Interviewer: The target is an OmpR/PhoB-type domain-containing protein from an unclassified Arthrobacter, with this sequence: MQLAAPTGSPSLSRRAVRYEGSYGSIELRGSTLRINGAPVRLAPAPLAVFGALLEARGAVLTRAHLASILPGVADAHALDMTVSRLRKALPDPRLVATVVKRGYRIPV

The starting design is an 83-residue minibinder: NNNYYKYIKKAKKKEFKFMKKQIEKGEPIEEDDAEPLADGQAFDLVENGEIEDDEEYEILQPLFEKHFKKILKEVKKEIKKEQ

Structure prediction before any mutation:
């Protein structure tokens, strides 16, 4: 049994974020995502976007805000591609909505 | 309307460069990607203060999407010719 794992930070990765939305029951624990109980695999950047939207619990996040939290996303246009990839990987692309003039959200 | 032509022309040039760079990096772009990219372009105009109302957004977004689908075809054709 190895105990060299990070001892000062990782309890955050074990916290589950749960959300009951219009298009599904969503649970995210670390990098493990389930929608309506079924596992969903996301690449790191789409997962980070979805996690942020999930933490917002239906609130709209601006494109500038979303871009600022993704260390590998250099600009808002790259974010738009990441959102496209996220939607394609979800069982229902309506789980991520564009709010005209505002940004993105997970609908309630 | 003259402002709309200006925005479309500028967006097509920017999008061509973006799509070419992405494809050359091995990131596939599909026709369905045109919608979120068009949303982003129209959103940029709002954030920059160049358009202010929902009507302009609703007019421009579909025009961007239509042109971006064409741009994707042009980019793929140009990359193929360079090979």

How does it sit on the target?

Designer: It is a helical design with no reliable placement on the target. All the structures and binding effects here, however believable, are computed rather than measured.

Interviewer: Each round mutates the best binder so far, the current lead. Should G40->K with F43->W be considered a downgrade from the start?

Designer: Yes, a predicted downgrade. Both mutations add bulk to the binder's second helix, but neither design has a dependable pose, so contacts can't tell us which is responsible.

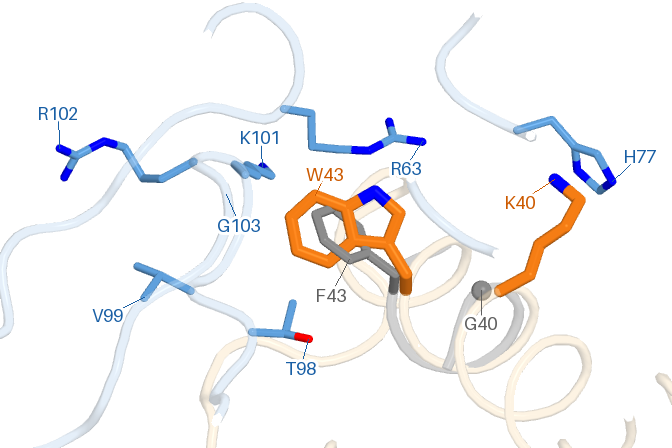
G40->K and F43->W near target R63, T98 and K101, with the old binder laid onto the new pose, old side chains in gray, new ones in orange and target residues in blue. The close-ups each come from a single predicted structure, whose polar contacts are dashed; the text follows the consensus of the predictions, so the two can differ.

Interviewer: Is binding lost with F18->Y and E52->S?

Designer: Yes, predicted binding declines. One adds a hydroxyl to a ring in the first helix, and the other removes a loop's negative charge. The placement stays uncertain, and their effects can't be separated.

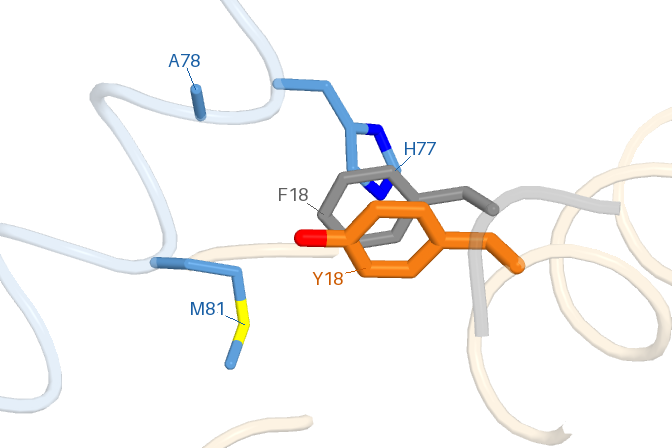
F18->Y with target H77, A78 and M81.

Interviewer: How would F43->E change the interaction with the target?

Designer: It likely wouldn't, according to the prediction. Trading an aromatic ring for an acid is drastic chemistry, but a tie between unsettled poses says little about the position. The start remains the current lead.

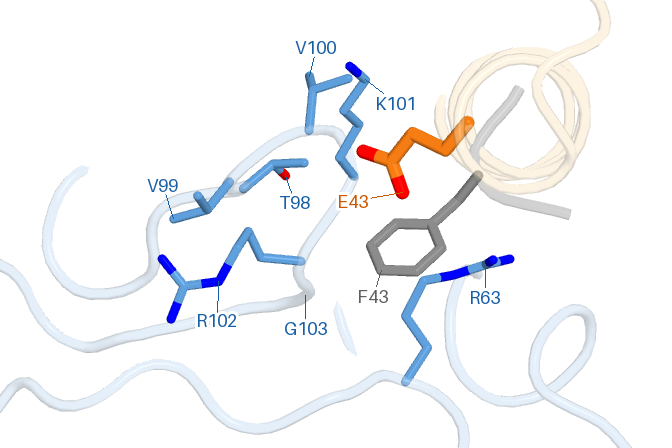
F43->E with target R63, T98 and K101.

Interviewer: Is D33->K a step down from the current lead?

Designer: Yes, a computed step down. It reverses a charge on the second helix. The target may prefer an acid there, though no trustworthy pose shows why.

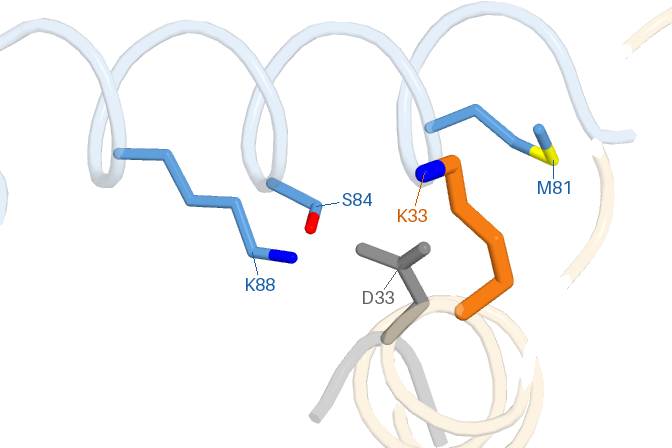
D33->K with target M81, S84 and K88.

Interviewer: Do we lose binding with D44->S?

Designer: No, it's predicted to be preserved. The small, neutral serine on the second helix makes no lasting contact with the target, and the mutation isn't kept.

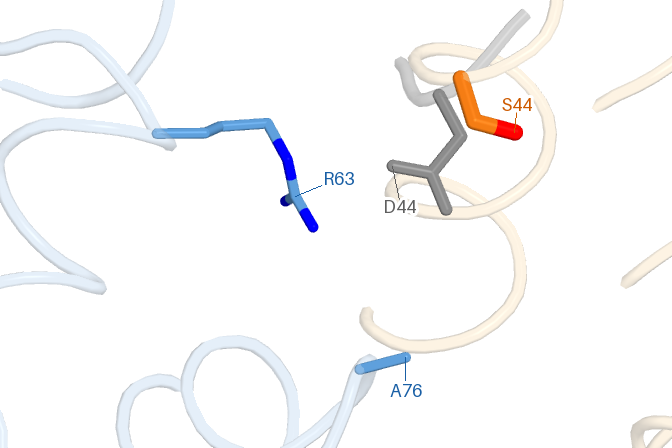
D44->S with target R63 and A76.

Interviewer: What would F18->I do to the interaction?

Designer: It would be expected to weaken it. Isoleucine keeps this first-helix position hydrophobic but gives up the flat ring. Shape may matter, although neither design docks clearly enough to confirm that.

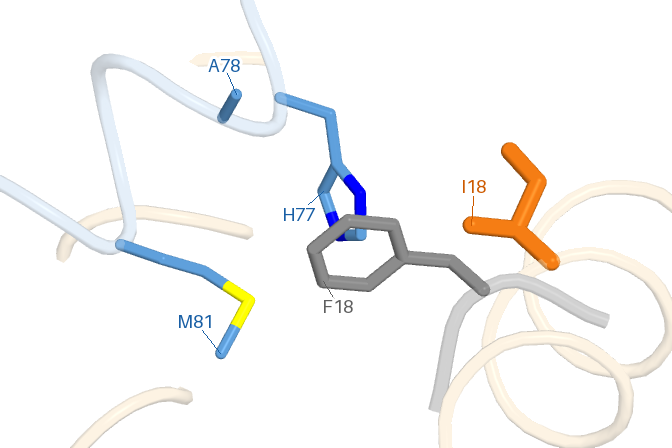
F18->I with target H77, A78 and M81.

Interviewer: Should we count E47->V with D53->M as a downgrade?

Designer: Yes, a modelled downgrade. Acids in the second helix and the following loop both become hydrophobic. With the placement still unresolved, no particular contact explains the decline.

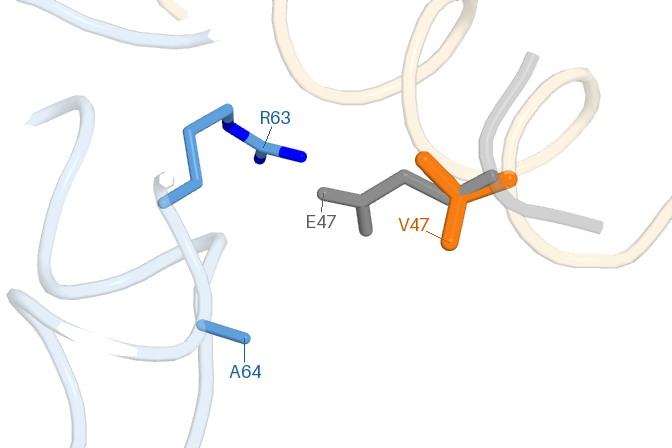
E47->V with target R63 and A64.

Interviewer: Is binding lost with P36->D?

Designer: No, predicted binding is gained, and the binder now has a defined pose. D36, in the second helix, forms a salt bridge with target R87, and both hydrogen-bonds to and rests against target S84. Proline's side chain can make neither polar interaction, and removing it may also steady the helix. This becomes the current lead.

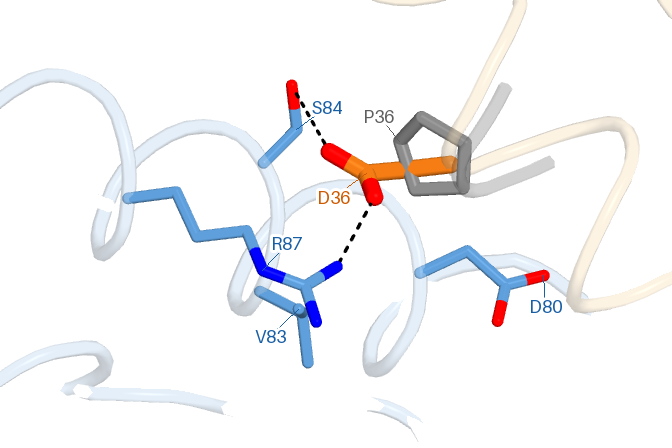
P36->D with target D80, V83, S84 and R87.

Interviewer: How would G40->A change the interaction?

Designer: It would weaken it sharply, by the prediction. In the current lead, G40 on the second helix just grazes target R63 and D80. With alanine, the defined pose disappears. The helix probably lies too close to the target to fit even a methyl group.

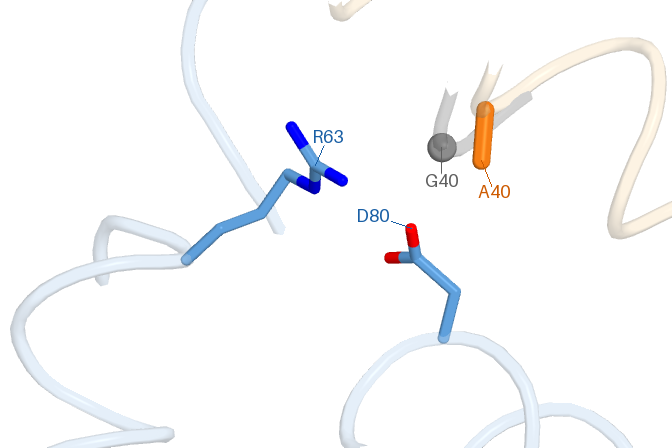
G40->A with target R63 and D80.

Interviewer: And is G40->E a downgrade from the current lead?

Designer: Yes, a large predicted downgrade. Glutamate might seem a partner for target R63, but target D80 is also close, and again no reliable pose remains. Since neutral alanine fares badly too, crowding is a simpler inference than charge repulsion.

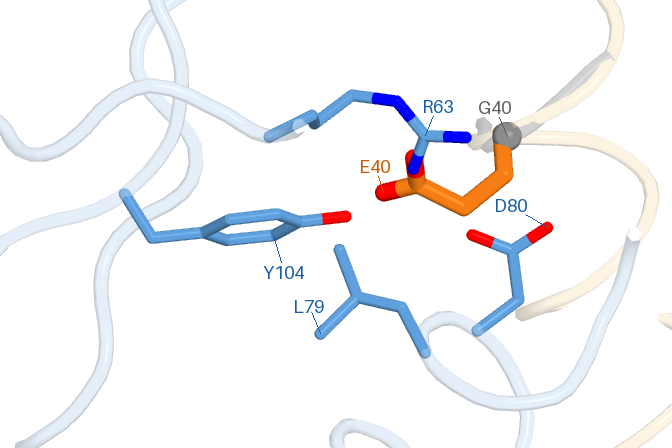
G40->E laid onto the earlier design's pose, with target R63, L79, D80 and Y104.

Interviewer: Does Y57->W cost any binding?

Designer: No, it brings a large predicted gain. Tyrosine in the third helix lies against target V100, while tryptophan reaches both V100 and K101. Its larger ring plausibly covers more nonpolar surface, which lysine's long stem can offer. Elsewhere, binder E47 gains a salt bridge with target R63. The current lead now carries D36 and W57.

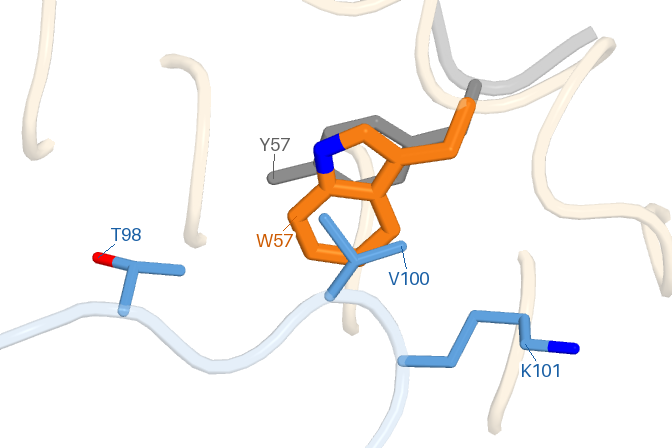
Y57->W with target T98, V100 and K101.

Interviewer: How would F43->S together with W57->Y affect the interaction?

Designer: They would greatly weaken the modelled interaction. Binder F43 nestles among target R63, T98, K101, R102, G103 and Y104, whereas serine only brushes R63. Returning to tyrosine at 57 also gives up packing against target K101. This round can't divide the loss between them.

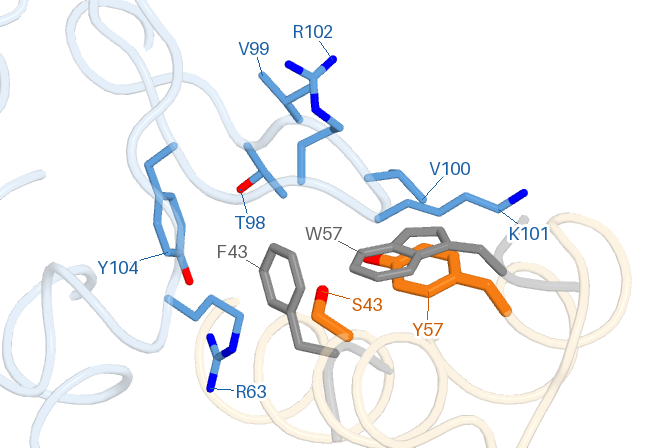
F43->S and W57->Y with target R63, T98, V100, K101 and Y104.

Interviewer: Should F43->S alone be considered a downgrade?

Designer: Yes, a severe one in the prediction. The ring's broad packing again shrinks to a light touch on target R63, and binder W57 loses its contact with target K101 despite being unchanged. That suggests F43 anchors this pose and helps position other contacts.

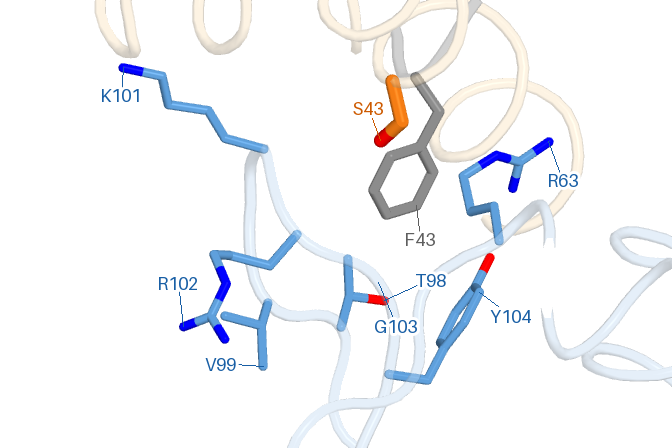
F43->S with target R63, T98, K101, G103 and Y104.

Interviewer: Is binding lost with F18->Y and E24->K?

Designer: No, computed binding improves. Both are in the first helix. F18 lies against target H77 and M81, while Y18 meets target D75 and H77, a more polar patch that may suit its hydroxyl. Position 24 has no stable target contact before or after, but could act through overall charge or helix stability, so neither mutation gets sole credit. F18->Y fares worse alongside E52->S in the starting design, so context seems to matter. Y18 and K24 both join the current lead.

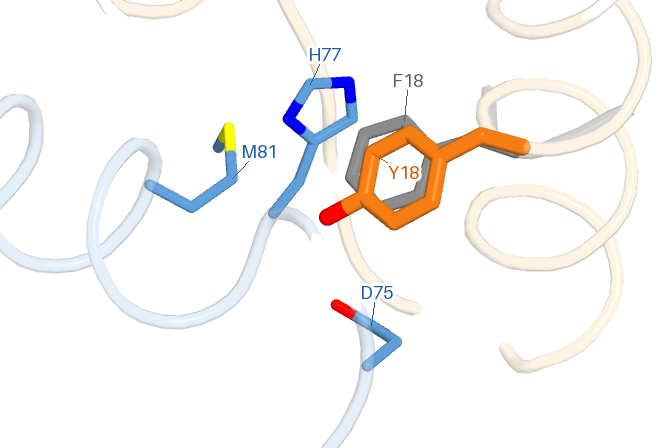
F18->Y with target D75, H77 and M81.

Interviewer: How would Q22->T with D54->S change the interaction?

Designer: They likely wouldn't change predicted binding. Position 22, in the first helix, loses a faint contact with target D75. Position 54, in the third, trades a salt bridge with target K101 for glancing contacts with V100 and K101. That bridge may be worth little, as is common for charge pairs exposed to water. Neither mutation is kept.

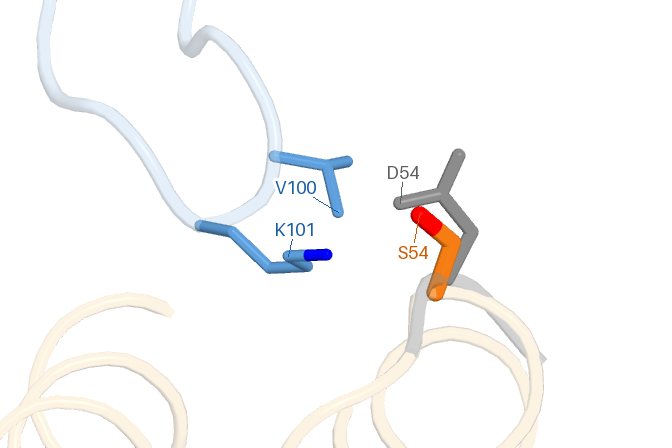
D54->S with target V100 and K101.

Interviewer: Is F43->S with D53->K a step down?

Designer: Yes, a steep predicted drop, with no dependable pose left. Binder F43's packing goes, and loop residue 53, which skims target K101, turns positive. Repulsion could contribute, but F43->S is already very damaging alone.

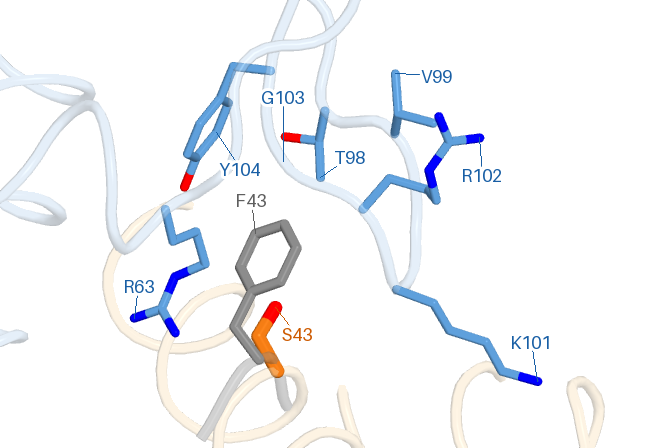
F43->S with target R63, T98, K101, R102 and Y104.

Interviewer: Do we lose binding with F43->Y and E47->Q?

Designer: Yes, predicted binding falls heavily. On the second helix, Y43 still meets target R63, K101, R102 and G103 but loses T98 and Y104, and neutral Q47 gives up the salt bridge with target R63. New packing between binder D36 and target V83 doesn't compensate. The added hydroxyl, the missing charge or both could be responsible.

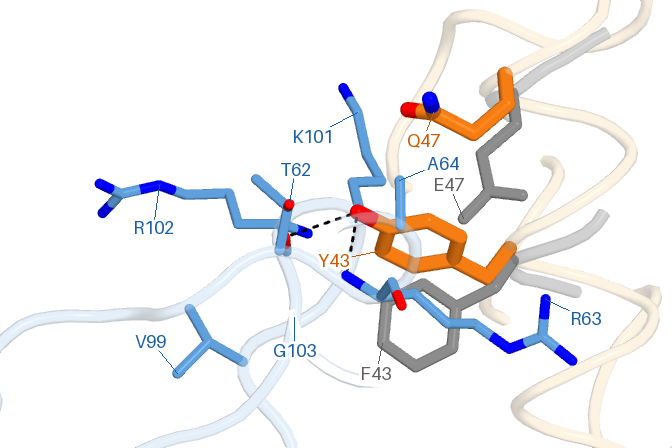
F43->Y and E47->Q with target R63, K101, R102 and G103.

Interviewer: How would D33->E change the interaction?

Designer: It would be expected to weaken it greatly. Binder D33 rests against target M81, hydrogen-bonds to S84 and forms a salt bridge with K88. Glutamate keeps the M81 and K88 contacts and adds a bridge to target R85, but touches S84 without the hydrogen bond. Binder D32 gains packing against target K88, while binder Y18 loses target D75. The extra methylene may disturb a close fit, and another salt bridge is no guarantee of improvement.

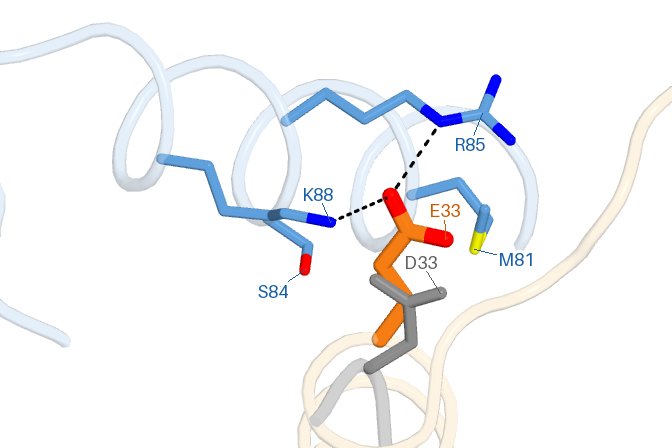
D33->E with target M81, S84, R85 and K88.

Interviewer: Which design comes out best overall?

Designer: The one carrying P36->D, Y57->W, F18->Y and E24->K. It is predicted to bind far better than the start, with a confidently modelled interface. Its sequence is: NNNYYKYIKKAKKKEFKYMKKQIKKGEPIEEDDAEDLADGQAFDLVENGEIEDDEEWEILQPLFEKHFKKILKEVKKEIKKEQ

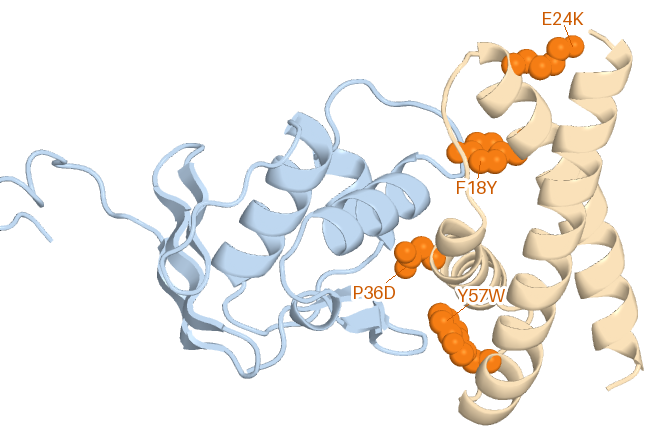
The whole final complex, with the target in pale blue, the binder in pale orange and the side chains that differ from the start as orange spheres.

Interviewer: What does this target want from a binder?

Designer: The predictions favor an acidic second helix laid along a basic surface, with aromatic anchors. Short aspartates at binder positions 33 and 36 share target S84 and pair with target K88 and R87, respectively. Glycine at 40 appears to allow a close approach, phenylalanine at 43 fits among target R63, T98 and K101 through Y104, and tryptophan at 57 covers target V100 and K101.

Around these, binder D44 and E47 pair with target R63, D32 pairs with target K88, and D39 hydrogen-bonds to target T98. Binder E15, Y18 and L37 gather around target H77, while binder V46, D54 and the backbone of E52 meet target K101. The individual worth of these contacts is less certain, and D54 looks replaceable.

In this pose, the predictions favor keeping 40 free of a side chain, and they go against shrinking 43 to serine, pairing tyrosine there with glutamine at 47, or lengthening the acid at 33. They favor side chains that match the target in size and reach as well as charge.